Scientist: The target is 5-formyltetrahydrofolate cyclo-ligase from Clostridia, possibly one domain of it. Its sequence: MKDELRSRMKKQRRALSKEMRERFSTQIQEHVWLLLENAKSVMLYADNFGEVQTAPLAEKLLQKGIGVYYPRVLGEGKMEAVRIAALSELAPGAMGILEPVGNEIARDADVIILPGLAFSKAGARLGFGAGYYDRFLENSCGRFVALAYSFQVVDEIPVQPHDIPVHMIVTENGVHDCKEAQE
The binder is a 93-residue minibinder, and this is its starting sequence: AKKKKKKIKKAVKKELDKMAKAVGSAEEVQKLRDEALRNIEMAIDNVFDAYGEEDSEEDEPTEEQEQELFESIEVRMNYFAMKLQEYLERLNQ

The two are predicted to dock like this:
Amino acid sequence: MKDELRSRMKKQRRALSKEMRERFSTQIQEHVWLLLENAKSVMLYADNFGEVQTAPLAEKLLQKGIGVYYPRVLGEGKMEAVRIAALSELAPGAMGILEPVGNEIARDADVIILPGLAFSKAGARLGFGAGYYDRFLENSCGRFVALAYSFQVVDEIPVQPHDIPVHMIVTENGVHDCKEAQE
Amino acid sequence: AKKKKKKIKKAVKKELDKMAKAVGSAEEVQKLRDEALRNIEMAIDNVFDAYGEEDSEEDEPTEEQEQELFESIEVRMNYFAMKLQEYLERLNQ
């Protein structure tokens, strides 16, 4: 069941042209900005191929003096949030994703922006299977905000023990508060 | 897509080995090379995982997606070259 959903999501992402990905990412960035512009700290992700792009958000946040953090993998399912002052401080990491090279480490952030393969309206998330975000989010007091294309929002996702739901999903169509669907 | 992915990985491995050999056989050089190889191979896997299926030649990355991959590999190769240069500078201190 999860494997079929993963395959379907990969096919739909593959169909996105570079132009469409940039257009949808820009719309998503505009929608999510209202949640970020007054935060003290924001954790972003370094987008992988086909994911919603985040670099313009990082630049705007840095220009406003908001603390910007990126994940760095420590191994054994653990990761840490590391502050950057410029996107040039991201370098190739152990998981094939760009990671921060600095030493200003935090356990949490006011807003945590995260990716995924699929999301339900209730906030369930289908990730890449390693559990790094679920472990990081377990002790977080921040607001969990997913960035997703609208096609990645599905009716149901099988829930596992220790899966941490997101609070909001932002697509090219707008912001969805997952708390409303839980009622 | 499985055959093309293997070809790209083989070419990357060969180039990384060539770069490492040009610097030397020290344990630190080998660790840097292993780290770079692991990073680049995972990046290649991520592109093929994002855009294609391993068992289907019909699901090849588009020309546009391949260009994105090659640009990513270049960035990672340049990072490895930088780490090798830093190593050589430490030896001269």
Which part of the target does it sit on?

Colleague: Three patches. One is a helix rich in positive charge, with target residues K10, R13, R14, K18 and R21. The next is a loop, N48, F49 and G50, where F49 offers an aromatic face. The last runs from A91 to I97, a stretch with P92 and two glycines, G93 and G96. F128 lies nearby. The binder covers them with its helices 2 and 3 and the loop between. Everything here, structures and outcomes alike, is a computed estimate based on predicted interfaces; nobody has measured any of it.

Scientist: Trial 1 is R76V, in the binder's helix 3. Is the variant predicted to improve on the baseline, which for now is the starting design?

Colleague: No, a step backward by prediction, so R76 stays. In the baseline, R76 lies against the target's P92, and its side chain hydrogen-bonds to the backbone of G96. With V76 the model settles on no trustworthy placement, so there are no new contacts to read. A likely reason is that valine, being nonpolar, cannot replace that hydrogen bond.

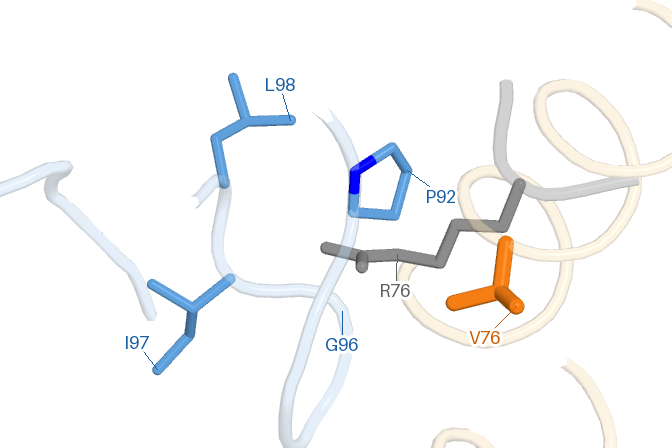
Close-up of R76V near target residues P92, G96, I97 and L98, with the old side chain in gray, the new one in orange and the target in blue. Dashes in these pictures mark polar contacts in a single prediction; the text counts only contacts that most of the models share.

Scientist: Trial 2 is E53D, in the loop after helix 2. Would it strengthen how the binder grips the target?

Colleague: Yes, the predicted grip is stronger, and D53 joins the baseline. The contacts at this position don't say why: E53 only grazes the target's S7 and R14, and D53 holds nothing steadily. The differences are in its neighbors. The backbones of D49 and E58 now hydrogen-bond to K10 and R14, and Y51 reaches R13, though Y51 loses its own backbone bond to R14.

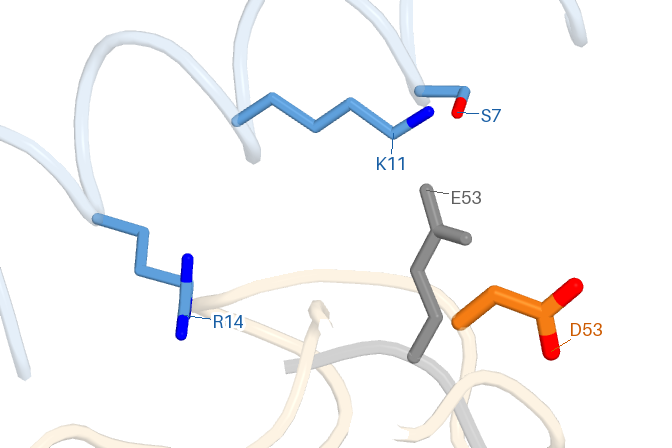
Close-up of E53D with target residues S7, K11 and R14.

Scientist: Trial 3 is D49V, near the end of helix 2. Is that variant predicted to bind the target more weakly than the baseline, or more strongly?

Colleague: Probably neither; the two are predicted to be roughly equal, and D49 stays. D49 forms a salt bridge with the target's K10, and its backbone hydrogen-bonds to the same residue. V49 keeps the backbone bond, loses the salt bridge and rests against F128 instead. Perhaps the new nonpolar contact makes up for the lost charge pairing.

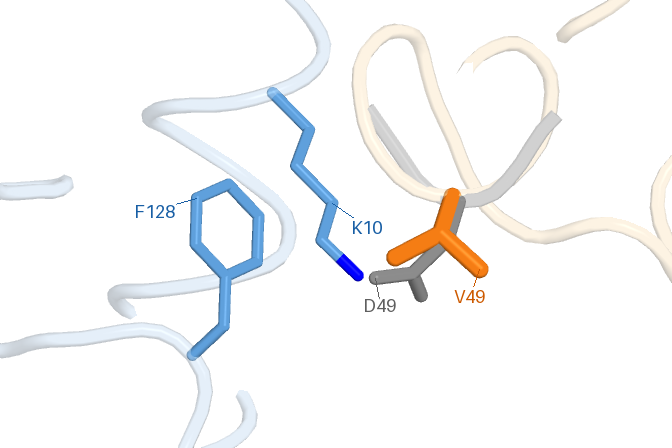
Close-up of D49V with target residues K10 and F128.

Scientist: Trial 4 is G52Q, in the loop just past helix 2. Is it predicted to be an improvement?

Colleague: No, the prediction is a step backward, and G52 stays. G52 has only a marginal contact with the target's K10, and the model can't place the Q52 variant reliably. With so little contact at stake, the contacts themselves don't explain the loss.

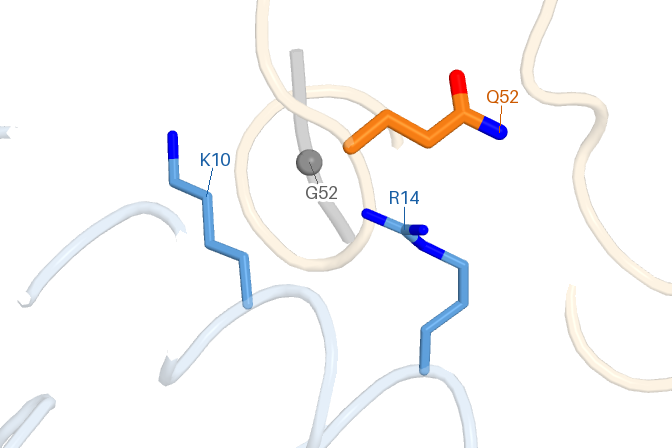
Close-up of G52Q with target residues K10 and R14.

Scientist: Trial 5 is N39V, in helix 2. Would it strengthen the grip?

Colleague: No, it is predicted to weaken the grip badly, so N39 stays. N39 sits against the target's P92, close to the backbone of G93. With V39 the predicted complex no longer has a dependable arrangement. Valine has no polar group to offer this stretch of backbone, which may be the trouble.

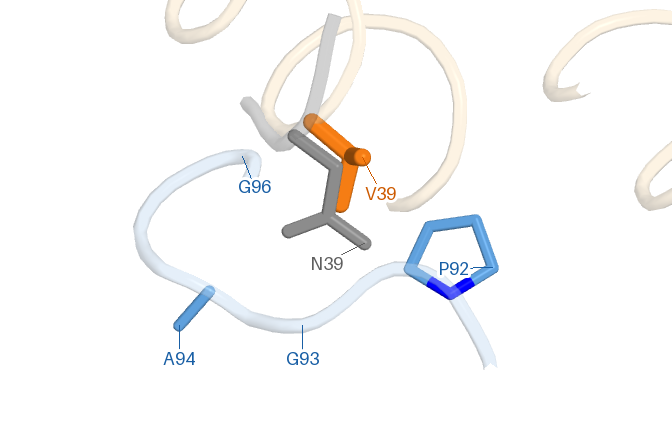
Close-up of N39V with target residues P92, G93, A94 and G96.

Scientist: Trial 6 is V47F, also in helix 2. Is it predicted to be weaker than the baseline, or stronger?

Colleague: Stronger, most likely, and F47 is carried forward. Both side chains rest on the target's F49, but phenylalanine is larger and aromatic, so it probably offers that ring a better partner. Elsewhere the picture is mixed. D59 gains a salt bridge with R14, while the backbone bonds from D49 and E58 and the contact between Y51 and R13 disappear.

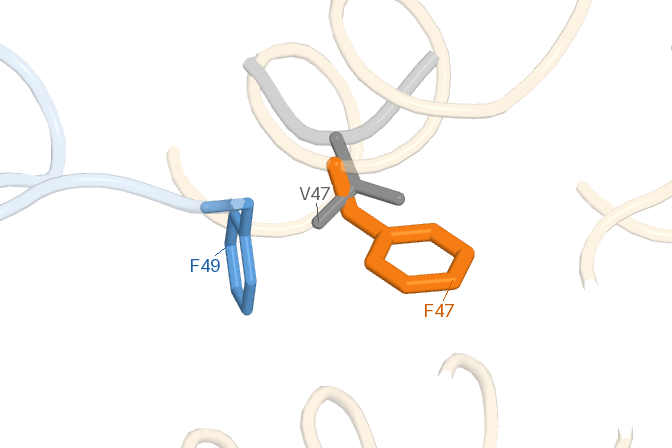
Close-up of V47F with target residue F49.

Scientist: Trial 7 is E68R, in helix 3, a reversal of charge. Is an improvement predicted?

Colleague: No, the prediction is a large step backward, and E68 stays. E68 pairs with the target's R21 in a salt bridge and also lies against F49. The R68 variant gets no reliable placement. The likely reason is charge: arginine would set positive against positive.

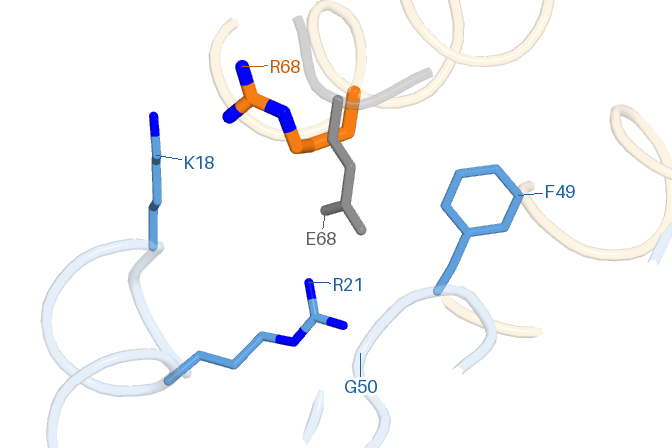
Close-up of E68R with target residues K18, R21, F49 and G50.

Scientist: Trial 8 is Y79R, further along helix 3. Does it strengthen the hold on the target?

Colleague: No, the hold is predicted to weaken, so Y79 stays. Y79 covers the target's A91 and P92; R79 keeps only P92. Arginine's charge probably suits this nonpolar pair less well than an aromatic ring does. The salt bridge between D49 and K10 is also lost. Two gains, Y51 against R13 and a side-chain hydrogen bond from Q65 to the backbone of R13, don't rescue the variant.

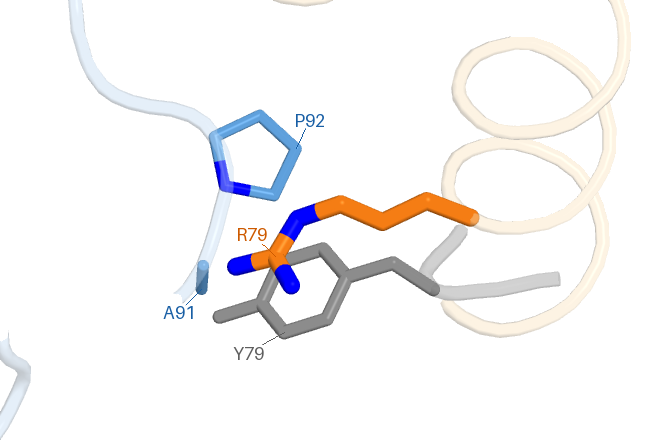
Close-up of Y79R with target residues A91 and P92.

Scientist: Trial 9 is A50T, in helix 2. Is it predicted to be a weaker binder than the baseline, or a stronger one?

Colleague: Weaker, most likely, and A50 stays. On its own contacts T50 looks like a gain: it still touches the target's F49 and adds a side-chain hydrogen bond to that residue's backbone. But the neighboring Y51 no longer lies against G50. Threonine's extra bulk may cost more than its bond returns, though the contacts don't settle that.

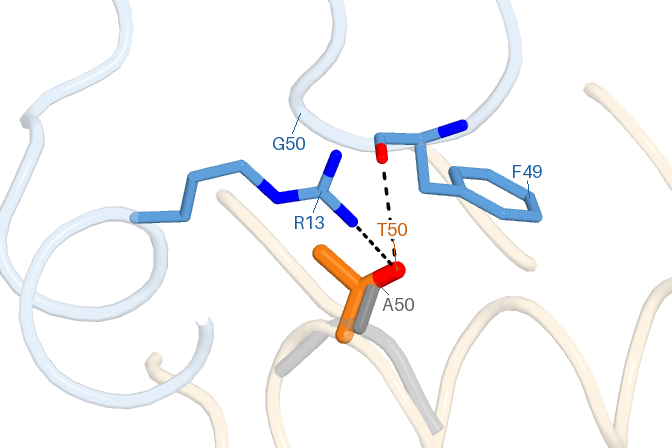
Close-up of A50T with target residues R13, F49 and G50.

Scientist: Trial 10 is K7R, in helix 1. Is it predicted to improve on the baseline?

Colleague: No, roughly equal by prediction, and K7 stays. Neither K7 nor R7 has a lasting contact with the target, and the positive charge is unchanged, so a small effect is unsurprising. The backbone bond from D49 to K10 reappears, with no clear benefit.

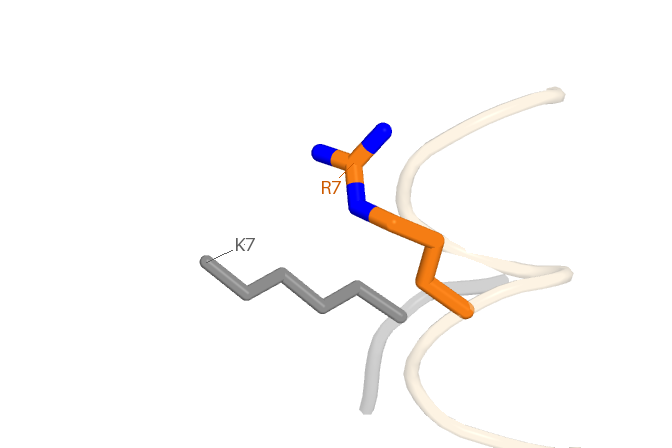
Close-up of K7R, where no target residue is close enough to be drawn.

Scientist: Trial 11 returns to helix 2 with N39S. Would this one strengthen the grip?

Colleague: Yes, the grip is predicted to strengthen, and S39 enters the baseline. N39 was resting on the target's P92. S39 gives up that contact, but its side chain hydrogen-bonds to the backbone of G93. A small polar side chain seems to suit this spot, which also fits the poor result for valine.

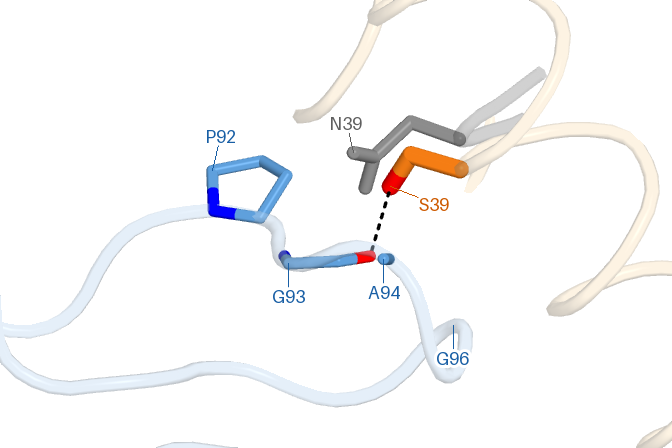
Close-up of N39S with target residues P92, G93, A94 and G96.

Scientist: Trial 12 is next door, R38V. Is it predicted to be weaker, or stronger?

Colleague: Probably neither; it is predicted to come out about level, and R38 stays. Both R38 and V38 lie against the target's A94. That contact apparently needs no charge, so either side chain can supply it.

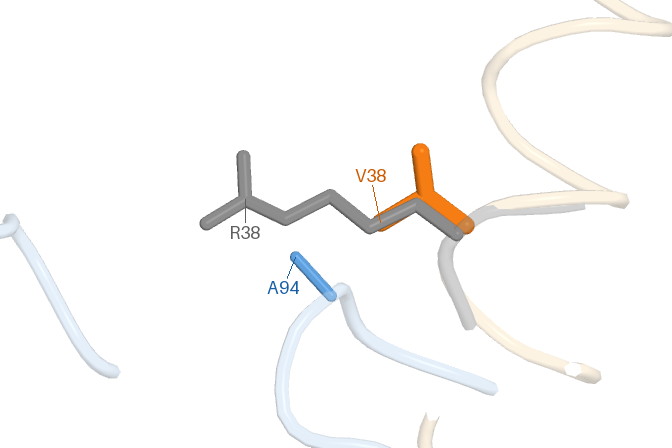
Close-up of R38V with target residue A94.

Scientist: Trial 13 is Y51P, at the end of helix 2. Does the prediction call it an improvement?

Colleague: No, it is a large step backward by prediction, and Y51 stays. Y51 lies against the target's R14, F49 and G50, and its side chain hydrogen-bonds to the backbone of G50. The P51 variant has no placement worth trusting. Proline has neither the aromatic ring nor the hydroxyl, which probably accounts for much of the loss.

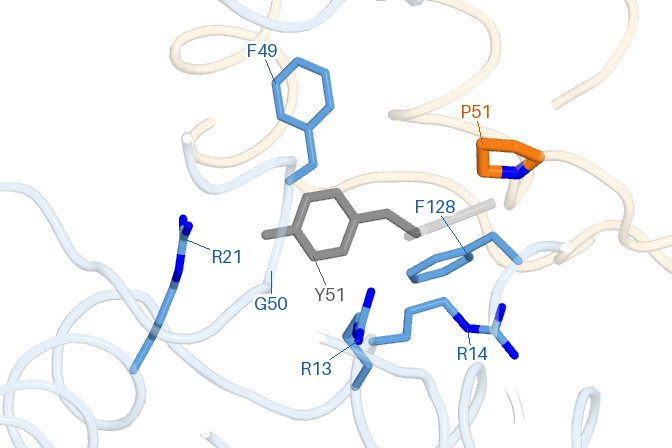
Close-up of Y51P, the variant laid onto the earlier design's pose, with target residues R13, R14, R21, F49, G50 and F128.

Scientist: Trial 14 is N46D, in helix 2. Would it tighten the binder's hold?

Colleague: No, the hold is predicted to loosen, so N46 stays. N46 touches the target's N48 and F49, and its side chain hydrogen-bonds to the backbone of M95. D46 still touches F49 and bonds to N48, but the link to M95 is gone. Swapping a neutral amide for a charged acid probably costs that bond. A regained backbone bond from D49 to K10 doesn't make up for it.

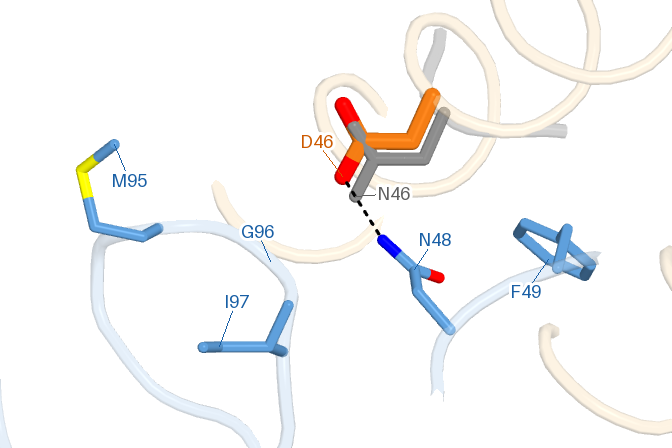
Close-up of N46D with target residues N48, F49, M95, G96 and I97.

Scientist: Trial 15 comes back to the loop with G52V. Is its predicted binding weaker than the baseline's, or stronger?

Colleague: Stronger, most likely, and V52 is carried forward. Its own contacts don't explain that: G52 had a backbone hydrogen bond to the target's R14, while V52 merely grazes K10 and R14. The gains are around it. D53 now hydrogen-bonds to S7, Y51 reaches R13, and the backbone of D49 bonds to K10.

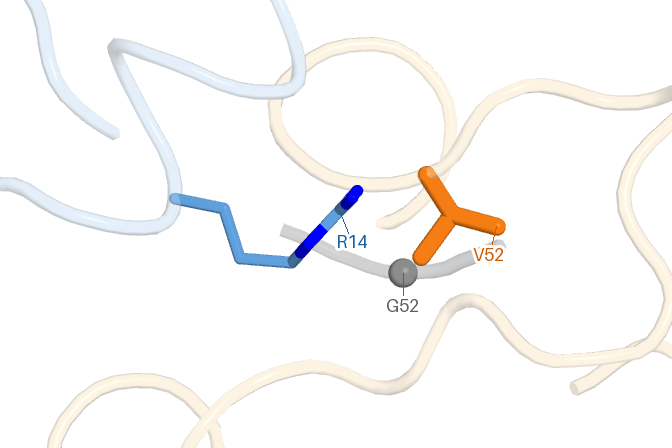
Close-up of G52V with target residue R14.

Scientist: Trial 16 is Y51N, at the tyrosine position again. Is it predicted to be better than the baseline?

Colleague: No, far worse by prediction, and Y51 stays. Y51 lies across the target's R13, R14, F49 and G50, with a side-chain hydrogen bond to the backbone of G50 and a backbone bond to R14. N51 keeps only the backbone bond. Asparagine is polar but has no aromatic ring, so polarity alone seems not to be enough. Nearby, A50 shifts from F49 to F128, and the bonds from D53 to S7 and from Q65 to the backbone of R14 are lost.

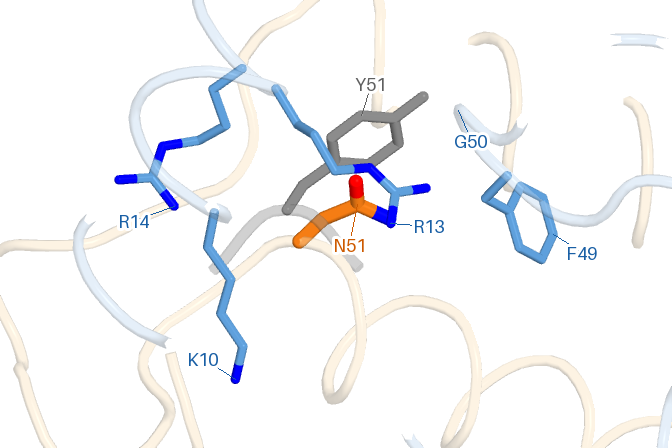
Close-up of Y51N with target residues K10, R13, R14, F49 and G50.

Scientist: So which design finishes as the best?

Colleague: The baseline after G52V, which carries N39S, V47F, G52V and E53D. It is predicted to bind far better than the start, with a confidently modelled interface. Its sequence: AKKKKKKIKKAVKKELDKMAKAVGSAEEVQKLRDEALRSIEMAIDNFFDAYVDEDSEEDEPTEEQEQELFESIEVRMNYFAMKLQEYLERLNQ

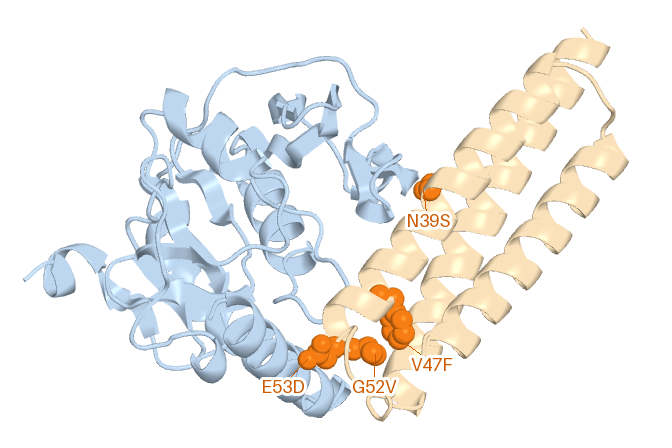
The whole final complex, target in pale blue and binder in pale orange, with the side chains that differ from the start shown as orange spheres.

Scientist: What does this target want from a binder, then?

Colleague: The predictions favor an aromatic center, acids facing the basic helix, and polar groups that reach exposed backbone.

Y51 is the clearest anchor. It spans the target's R13, R14, F49 and G50, and both replacements, proline and asparagine, are predicted to be far worse. Beside it, F47 is favored over valine against F49, while position 50 does better with small alanine than with threonine.

Against the basic helix, E68 should stay acidic to pair with R21; arginine there is predicted to be very costly. D59 forms a similar pair with R14, though no trial changes it. Not every salt bridge matters equally, since D49 can become valine with little predicted effect.

Along the stretch from A91 to I97, polar side chains that meet the backbone are favored: S39 at G93, N46 at M95 and R76 at G96. Valine at 39 or 76 and aspartate at 46 are best avoided. Y79 should remain aromatic over A91 and P92, as arginine is predicted to be weaker.

The loop is less clear. V52 and D53 are each favored over what they replaced, but their own contacts don't show why, and glutamine at 52 did poorly on an earlier baseline. Positions 7 and 38 look tolerant of the single change tried at each, so they are poor places to look for large gains.